# Designing a minibinder for an IrrE-like domain protein

The target is an IrrE N-terminal-like domain-containing protein from Gammaproteobacteria.

Target sequence: MNTVEPSVTRCEELGLSALRALYEPLGLQVVEVAAGENIPGSYWGECEAGLIGNRLYLRGDTPVHSALHEGCHWLCADQGRRAQLHTDAGGDDIEENAVCYLQCLLAERIAGYSRARCFADMDAWGYHFMLGSAQAWFGQDAEDAIARLRQIAPQFLD

Starting binder: GLEKYAPILQEYHAKYGDEFLKIFLRVFKKYEPIEPKTEYQFMQVKFGFMDELIELFVEKAGMEEREAYKLARRLASKLR

A model of the two together, with the target as the first chain:
Amino acid sequence: MNTVEPSVTRCEELGLSALRALYEPLGLQVVEVAAGENIPGSYWGECEAGLIGNRLYLRGDTPVHSALHEGCHWLCADQGRRAQLHTDAGGDDIEENAVCYLQCLLAERIAGYSRARCFADMDAWGYHFMLGSAQAWFGQDAEDAIARLRQIAPQFLD
Amino acid sequence: GLEKYAPILQEYHAKYGDEFLKIFLRVFKKYEPIEPKTEYQFMQVKFGFMDELIELFVEKAGMEEREAYKLARRLASKLR
């Protein structure tokens, strides 16, 4: 098992304002966590984004893919579920695919980022997609993710 | 924990026989005891679990690659 984290895009490379510009108009508050401090709601207690209620906690070393993934879980949840979100293992596998698809869509909306960089970061992190890459999956094998996203957050597909 | 896997295991055991179950149990015993400390480490465990399952399901159980991938992903989603 490889325990050394790969080189992926970190929030500090873009500036947290780029993440705020995406999320705050959508109703998700981005809260900056100072270097060296624990990220509230981060399950593993490392650099990964934390989600509590309507707040997304990010530190400079938080990977952008993590900020996207957790924020997209919030975006895919209905209002009632948002208040009760936690890391419970009962997650719907098709909803997880919808979240991965949405984060690739929204990567283009983040200043200094791109869908191509998001694909590379997800592959490096080990998201493990059919056809061997996030790019191939997104373009060729994501029909169930799209169908689910149309049900739960169709505003992002137009 | 094997209880959460029971419906999936019953379905695919019926279709692919004992070879399927031997593969799953072998790989599960290898990966289940690993206790990751970070999200990245956990993702690597799930990646390895899926990758090894897919390889063996295709090579040893004669499963089509797309079916093996979808099954491995379902099984990995329950790993913890």

All structures and binding outcomes here are computational predictions, not experimental measurements.

## Helix 4 and the target surface from D93 to M130

Step 1 makes two replacements in the starting binder, E to M at position 65 and R to L at position 73. The variant ranks lower and cannot be placed reliably on the target. E65 only grazes the target's M130, but R73 hydrogen-bonds to the target's N97. Leucine cannot make that bond, which may contribute to the drop.

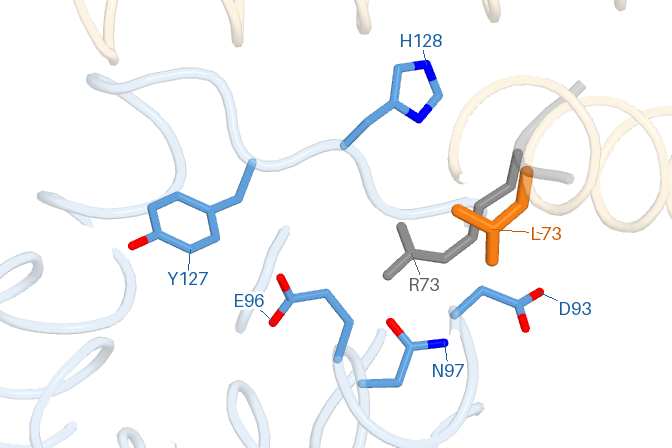
R to L at position 73, with the old side chain gray, the new one orange, and target residues including D93 and N97 blue. Only one of the repeated predictions is pictured each time, with dashes for its possible hydrogen bonds; the text follows the consensus of the predictions, so the two can differ.

Step 2 tries E to K at position 65, R to Q at position 73 and S to R at position 77. The set is predicted to be neutral, so the starting design remains the current lead. K65 stays marginal, Q73 only brushes the target's N97, and R77 gains a salt bridge to the target's D93. The new bridge may offset the lost hydrogen bond.

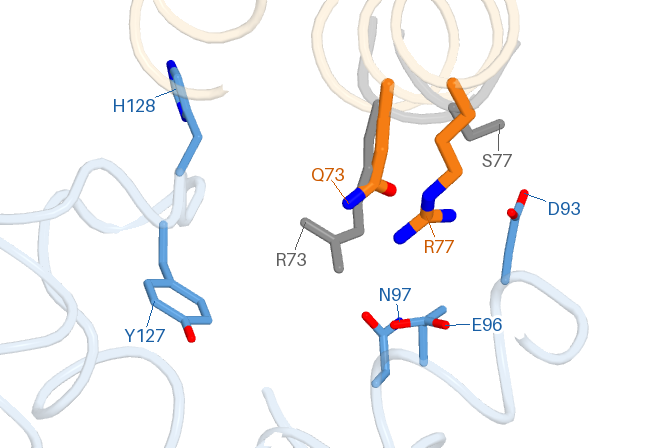
R to Q at position 73 and S to R at position 77, near target D93, E96 and N97.

Step 3 pairs Y to W at position 69 with S to R at position 77, and a weaker binder is expected. Y69 lies against target H128, F129 and M130 and hydrogen-bonds to that loop's backbone. Tryptophan keeps the packing but loses the bonds, and binder Q44 loses its bond to target W125. R77 again bridges to target D93, so the bulkier ring is the likelier problem.

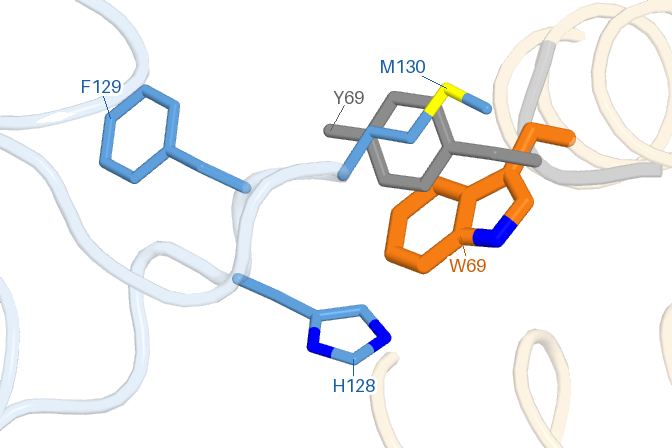
Y to W at position 69, beside target H128, F129 and M130.

Step 4 combines M to E at position 43, Y to F at position 69 and R to Y at position 73. It ranks far lower, with no dependable model of the complex. A charge replaces the methionine that rests on target W125 and Y127, while the hydroxyl of Y69 and the arginine bonded to target N97 both disappear. Any of these could be costly.

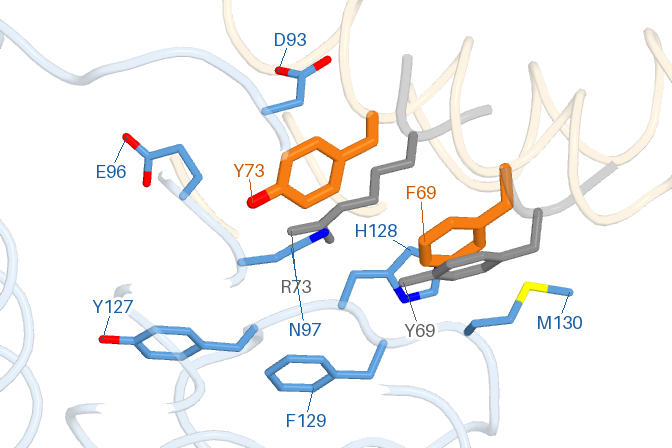
Y to F at position 69 and R to Y at position 73, with target N97, H128, F129 and M130.

## Helices 3 and 4, around target W44, H128 and D93

In step 5, A to S at position 6 and E to P at position 39 are predicted to be strongly deleterious. The binder's placement becomes uncertain. A6 has no steady contact with the target, whereas E39 sits against target W44 and E48 at the start of helix 3. Proline may lack the reach for that packing or alter the local backbone.

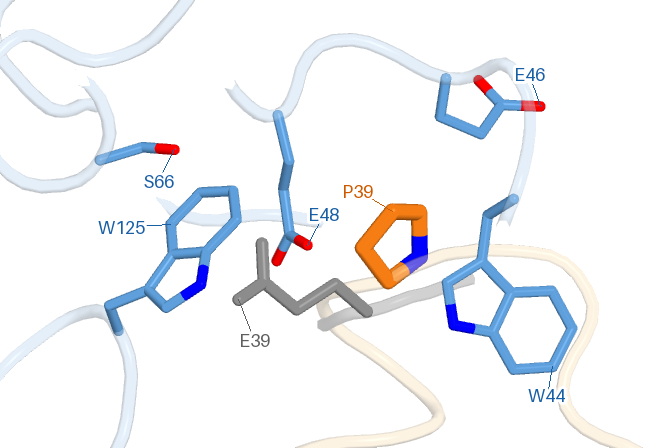
E to P at position 39, near target W44, E46 and E48.

Step 6 introduces V to N at position 45, F to W at position 47 and R to M at position 73. It ranks about level with the current lead and is not kept. Position 45 loses only a faint contact with target M1, and W47 covers target G126 and H128 as phenylalanine does. M73 trades the bond to target N97 for packing against target D93, so that bond appears dispensable here.

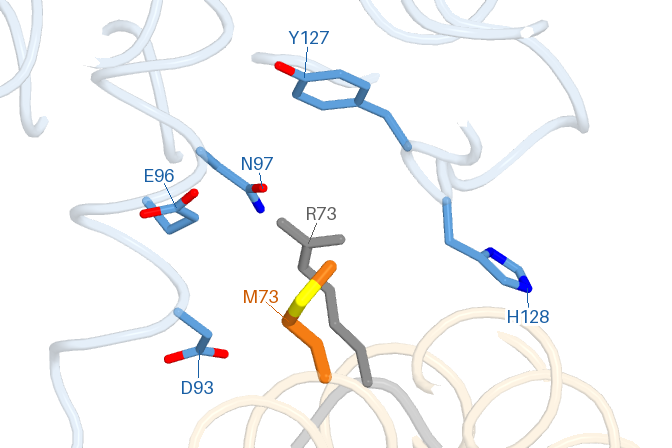
R to M at position 73, near target D93, E96 and N97.

Step 7 makes F to E at position 42 together with R to M at position 73. This is expected to be a much weaker binder, and no trustworthy binding mode emerges. Because M73 is tolerated in step 6, suspicion falls on position 42. There a ring that packs against target W44 gives way to a carboxylate, probably a poor partner for an aromatic residue in an acidic loop.

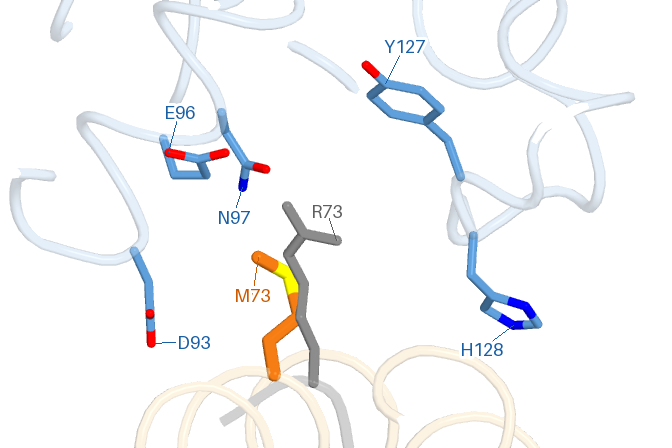
R to M at position 73, with target D93, N97 and H128.

Step 8, E to M at position 39 with R to L at position 73, ranks far lower. Removing a negative charge near the target's E48 might seem helpful, yet the complex is too uncertain for its contacts to be read. L73 also appears in the milder loss of step 1, so the blame cannot go to M39 alone.

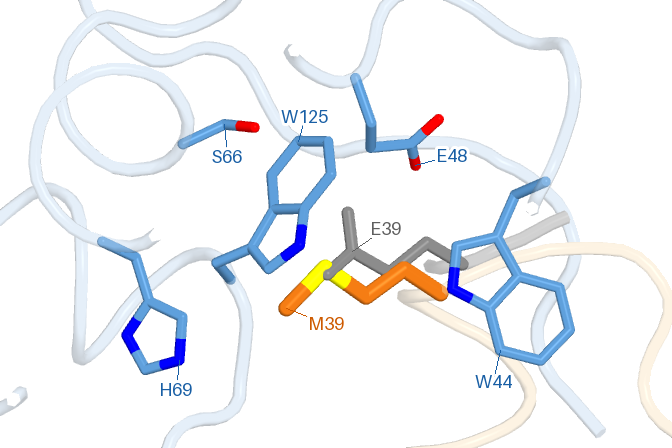
E to M at position 39, near target W44, E48 and W125.

Step 9 brings F to H at position 47 and S to L at position 77. The pair is predicted to be beneficial, and this variant becomes the current lead. H47 keeps the contacts with target G126 and H128 using a smaller, more polar ring. L77 rests against target D93, which serine hardly reaches. Either change may outweigh the loss of the bond between binder Q44 and the backbone of target W125.

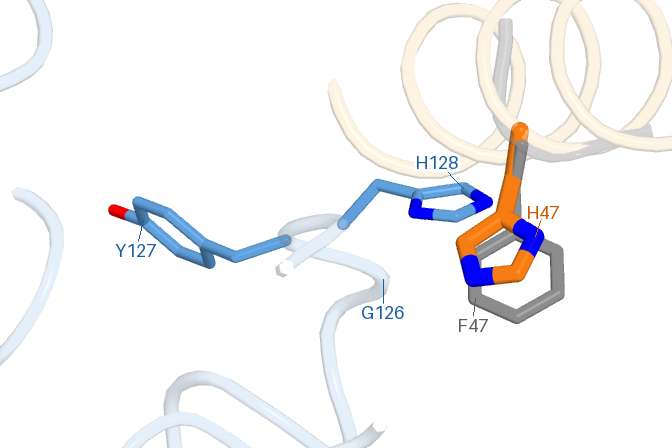
F to H at position 47, beside target G126, Y127 and H128.

## The target's N-terminus and the W125 to M130 stretch

Step 10 applies P to I at position 36, Q to M at position 44 and Y to I at position 69. The predicted effect is severely deleterious, leaving no credible bound arrangement. In the current lead, P36 touches target W44, Q44 now bonds to the backbone of target N2, and Y69 grips the target's H128 loop. Neither M44 nor I69 can supply those side-chain hydrogen bonds, a plausible part of the loss.

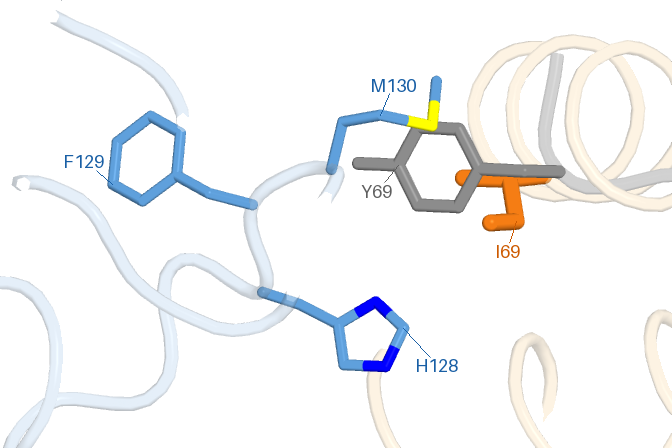
Y to I at position 69, beside target H128, F129 and M130.

With K to W at position 37 and Y to N at position 40, step 11 ranks lower. Position 37 stays at the fringe of the interface. Y40 spans target V4, E5, P6 and W125, while asparagine loses V4 and adds a hydrogen bond to the W125 backbone. The broad surface of a ring may be worth more here than that bond.

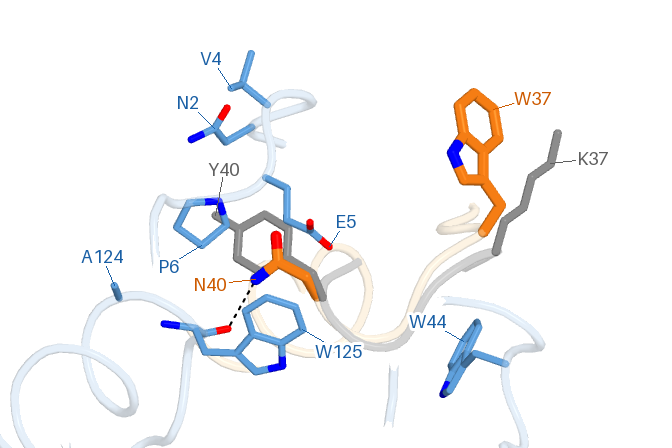
Y to N at position 40 and K to W at position 37, with target V4, P6, W44 and W125.

Step 12 tests I to L at position 34 and Y to F at position 40. The prediction is neutral, and the current lead stands. L34 loses contact with target M1, while F40 keeps the tyrosine's packing partners and also reaches target N2. This suggests that the ring matters more than the hydroxyl at position 40.

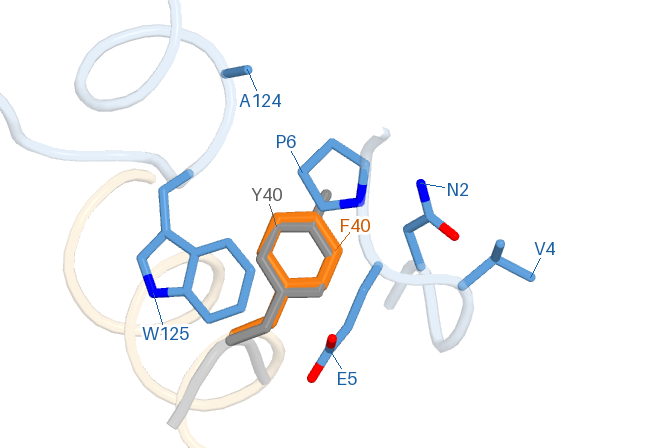
Y to F at position 40, among target N2, V4, E5, P6 and W125.

Step 13 changes Y to R at position 40, Q to S at position 44 and H to D at position 47. A far weaker binder is expected, with no well-defined position on the target. Charged groups replace the rings facing target P6, W125 and H128, and serine may be too short to bond to target N2. Their separate effects cannot be resolved.

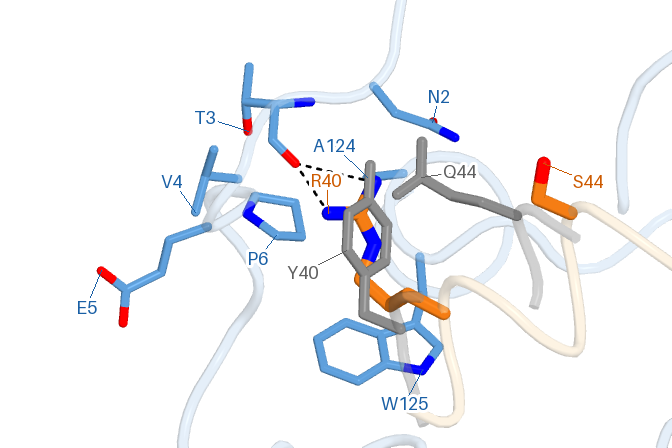
Y to R at position 40 and Q to S at position 44, with target N2, V4, P6 and W125.

Step 14, P to D at position 7 with H to F at position 47, is predicted to be deleterious. The contacts do not explain this: position 7 has no stable target partner, and either ring at 47 meets target G126 and H128. Taken with step 9, the result hints at a preference for histidine, although D7 could act through the binder's fold.

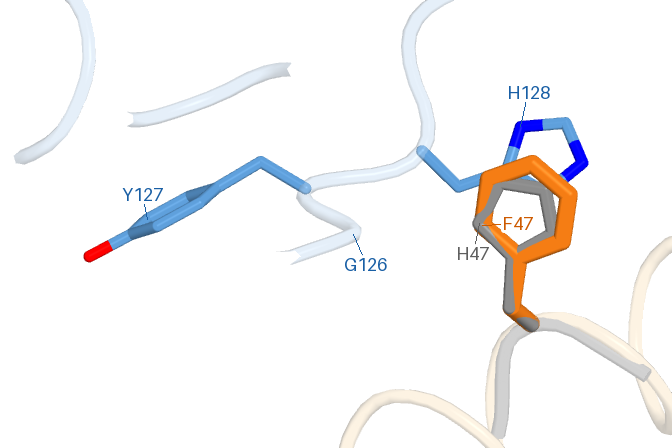
H to F at position 47, beside target G126, Y127 and H128.

Step 15 uses M to K at position 50 and Y to F at position 69, and it ranks below the current lead. K50 adds a hydrogen bond to target H128, and binder K70 gains a salt bridge to target D144. However, F69 packs without bonding to the target backbone, and binder H47 slips off target G126. As in step 3, losing the tyrosine's bonds is a likely cost.

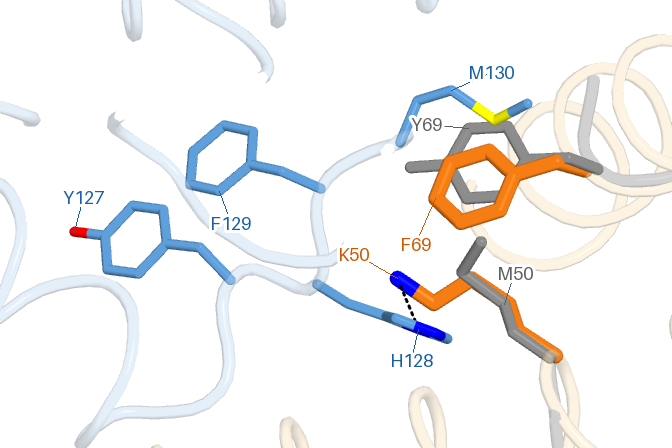
Y to F at position 69 and M to K at position 50, with target H128, F129 and M130.

## The binder's scaffold and the patches at target D93 and W44

Step 16 makes Q to K at position 10, E to G at position 32 and R to Q at position 73. The result is expected to be a stronger binder and becomes the current lead. Positions 10 and 32 make no lasting target contact. Q73 keeps the bond to target N97 and also lies against D93, while binder Y69 gains a bond to target H128. Glutamine may fit this spot well, but it makes little contact in step 2, so context seems to matter.

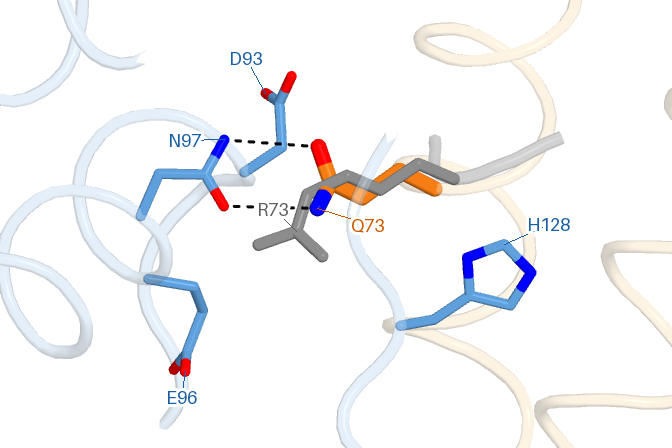
R to Q at position 73, near target D93, E96 and N97.

Step 17 has A to P at position 14 and L to V at position 71. It ranks higher, and both replacements are carried forward. Neither position engages the target before or after, so direct contacts do not explain the gain. Binder K70 switches its salt bridge from target D144 to D93, which might reflect a small shift of helix 4.

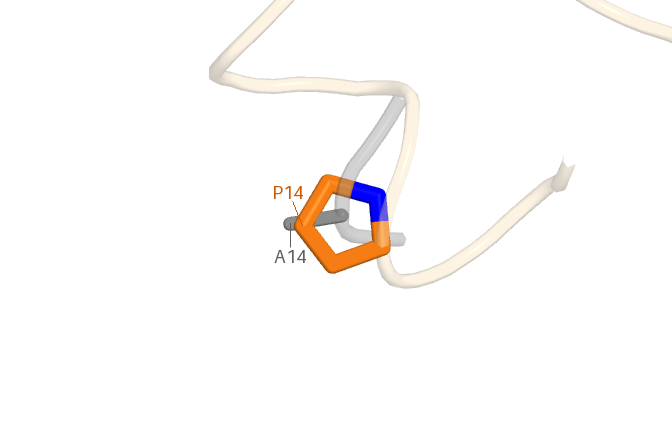
A to P at position 14, with no target residue close enough to be drawn.

In step 18, F to L at position 42, M to S at position 43 and R to M at position 80 are predicted to be deleterious. L42 still meets target W44, and the contact at position 80 moves from target Y43 to W44. S43 bonds to the backbone of target W125 and G126 but gives up methionine's packing against W125 and Y127. As in step 11, new hydrogen bonds may not repay lost nonpolar contact.

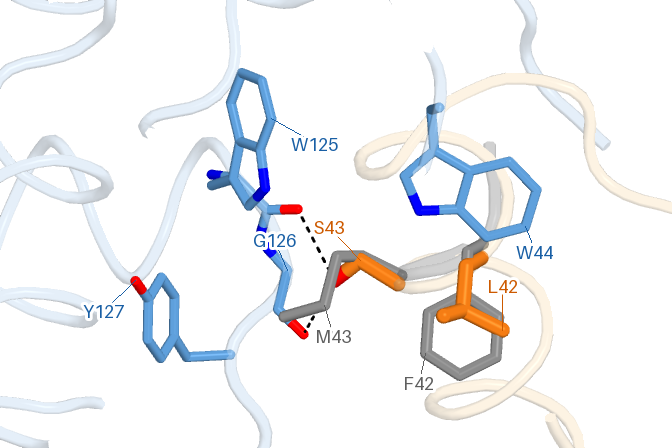
M to S at position 43 and F to L at position 42, with target W44, W125, G126 and Y127.

## The whole interface

The best design comes from step 17 and ranks far higher than the start. It carries K10, P14, G32, H47, V71, Q73 and L77, and its interface is modeled with confidence.

Final binder: GLEKYAPILKEYHPKYGDEFLKIFLRVFKKYGPIEPKTEYQFMQVKHGFMDELIELFVEKAGMEEREAYKVAQRLALKLR

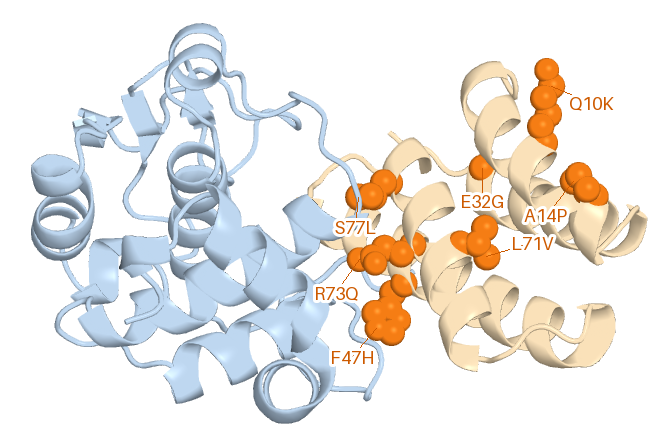
The final complex, with the target pale blue, the binder pale orange and side chains that differ from the start as orange spheres.

On binder helix 4, the predictions favor tyrosine at 69, which both packs against the target's H128 to M130 loop and hydrogen-bonds to its backbone. Every variant with W, F or I there ranks lower, though always alongside other replacements. The best design surrounds target D93 with binder K70, Q73, R74 and L77, while Q73 bonds to target N97 and binder R66 pairs with target D141.

On helix 3, they favor an aromatic ring at 40 for the target's N-terminus and W125, phenylalanine at 42 for target W44, and methionine at 43 for target W125 and Y127. Glutamine at 44 reaches the backbone of target N2, and histidine at 47 appears to suit target G126 and H128. Binder E39 seems worth keeping despite the nearby target E48, since both variants that replace it rank far lower.

The predictions argue against placing charges at the packing positions 40, 42, 43 and 47, and against shrinking side chains at 40 or 43 in exchange for a hydrogen bond. They also suggest that scaffold positions with no target contact can improve a design. Because every step changes more than one residue, each single-position preference remains an inference.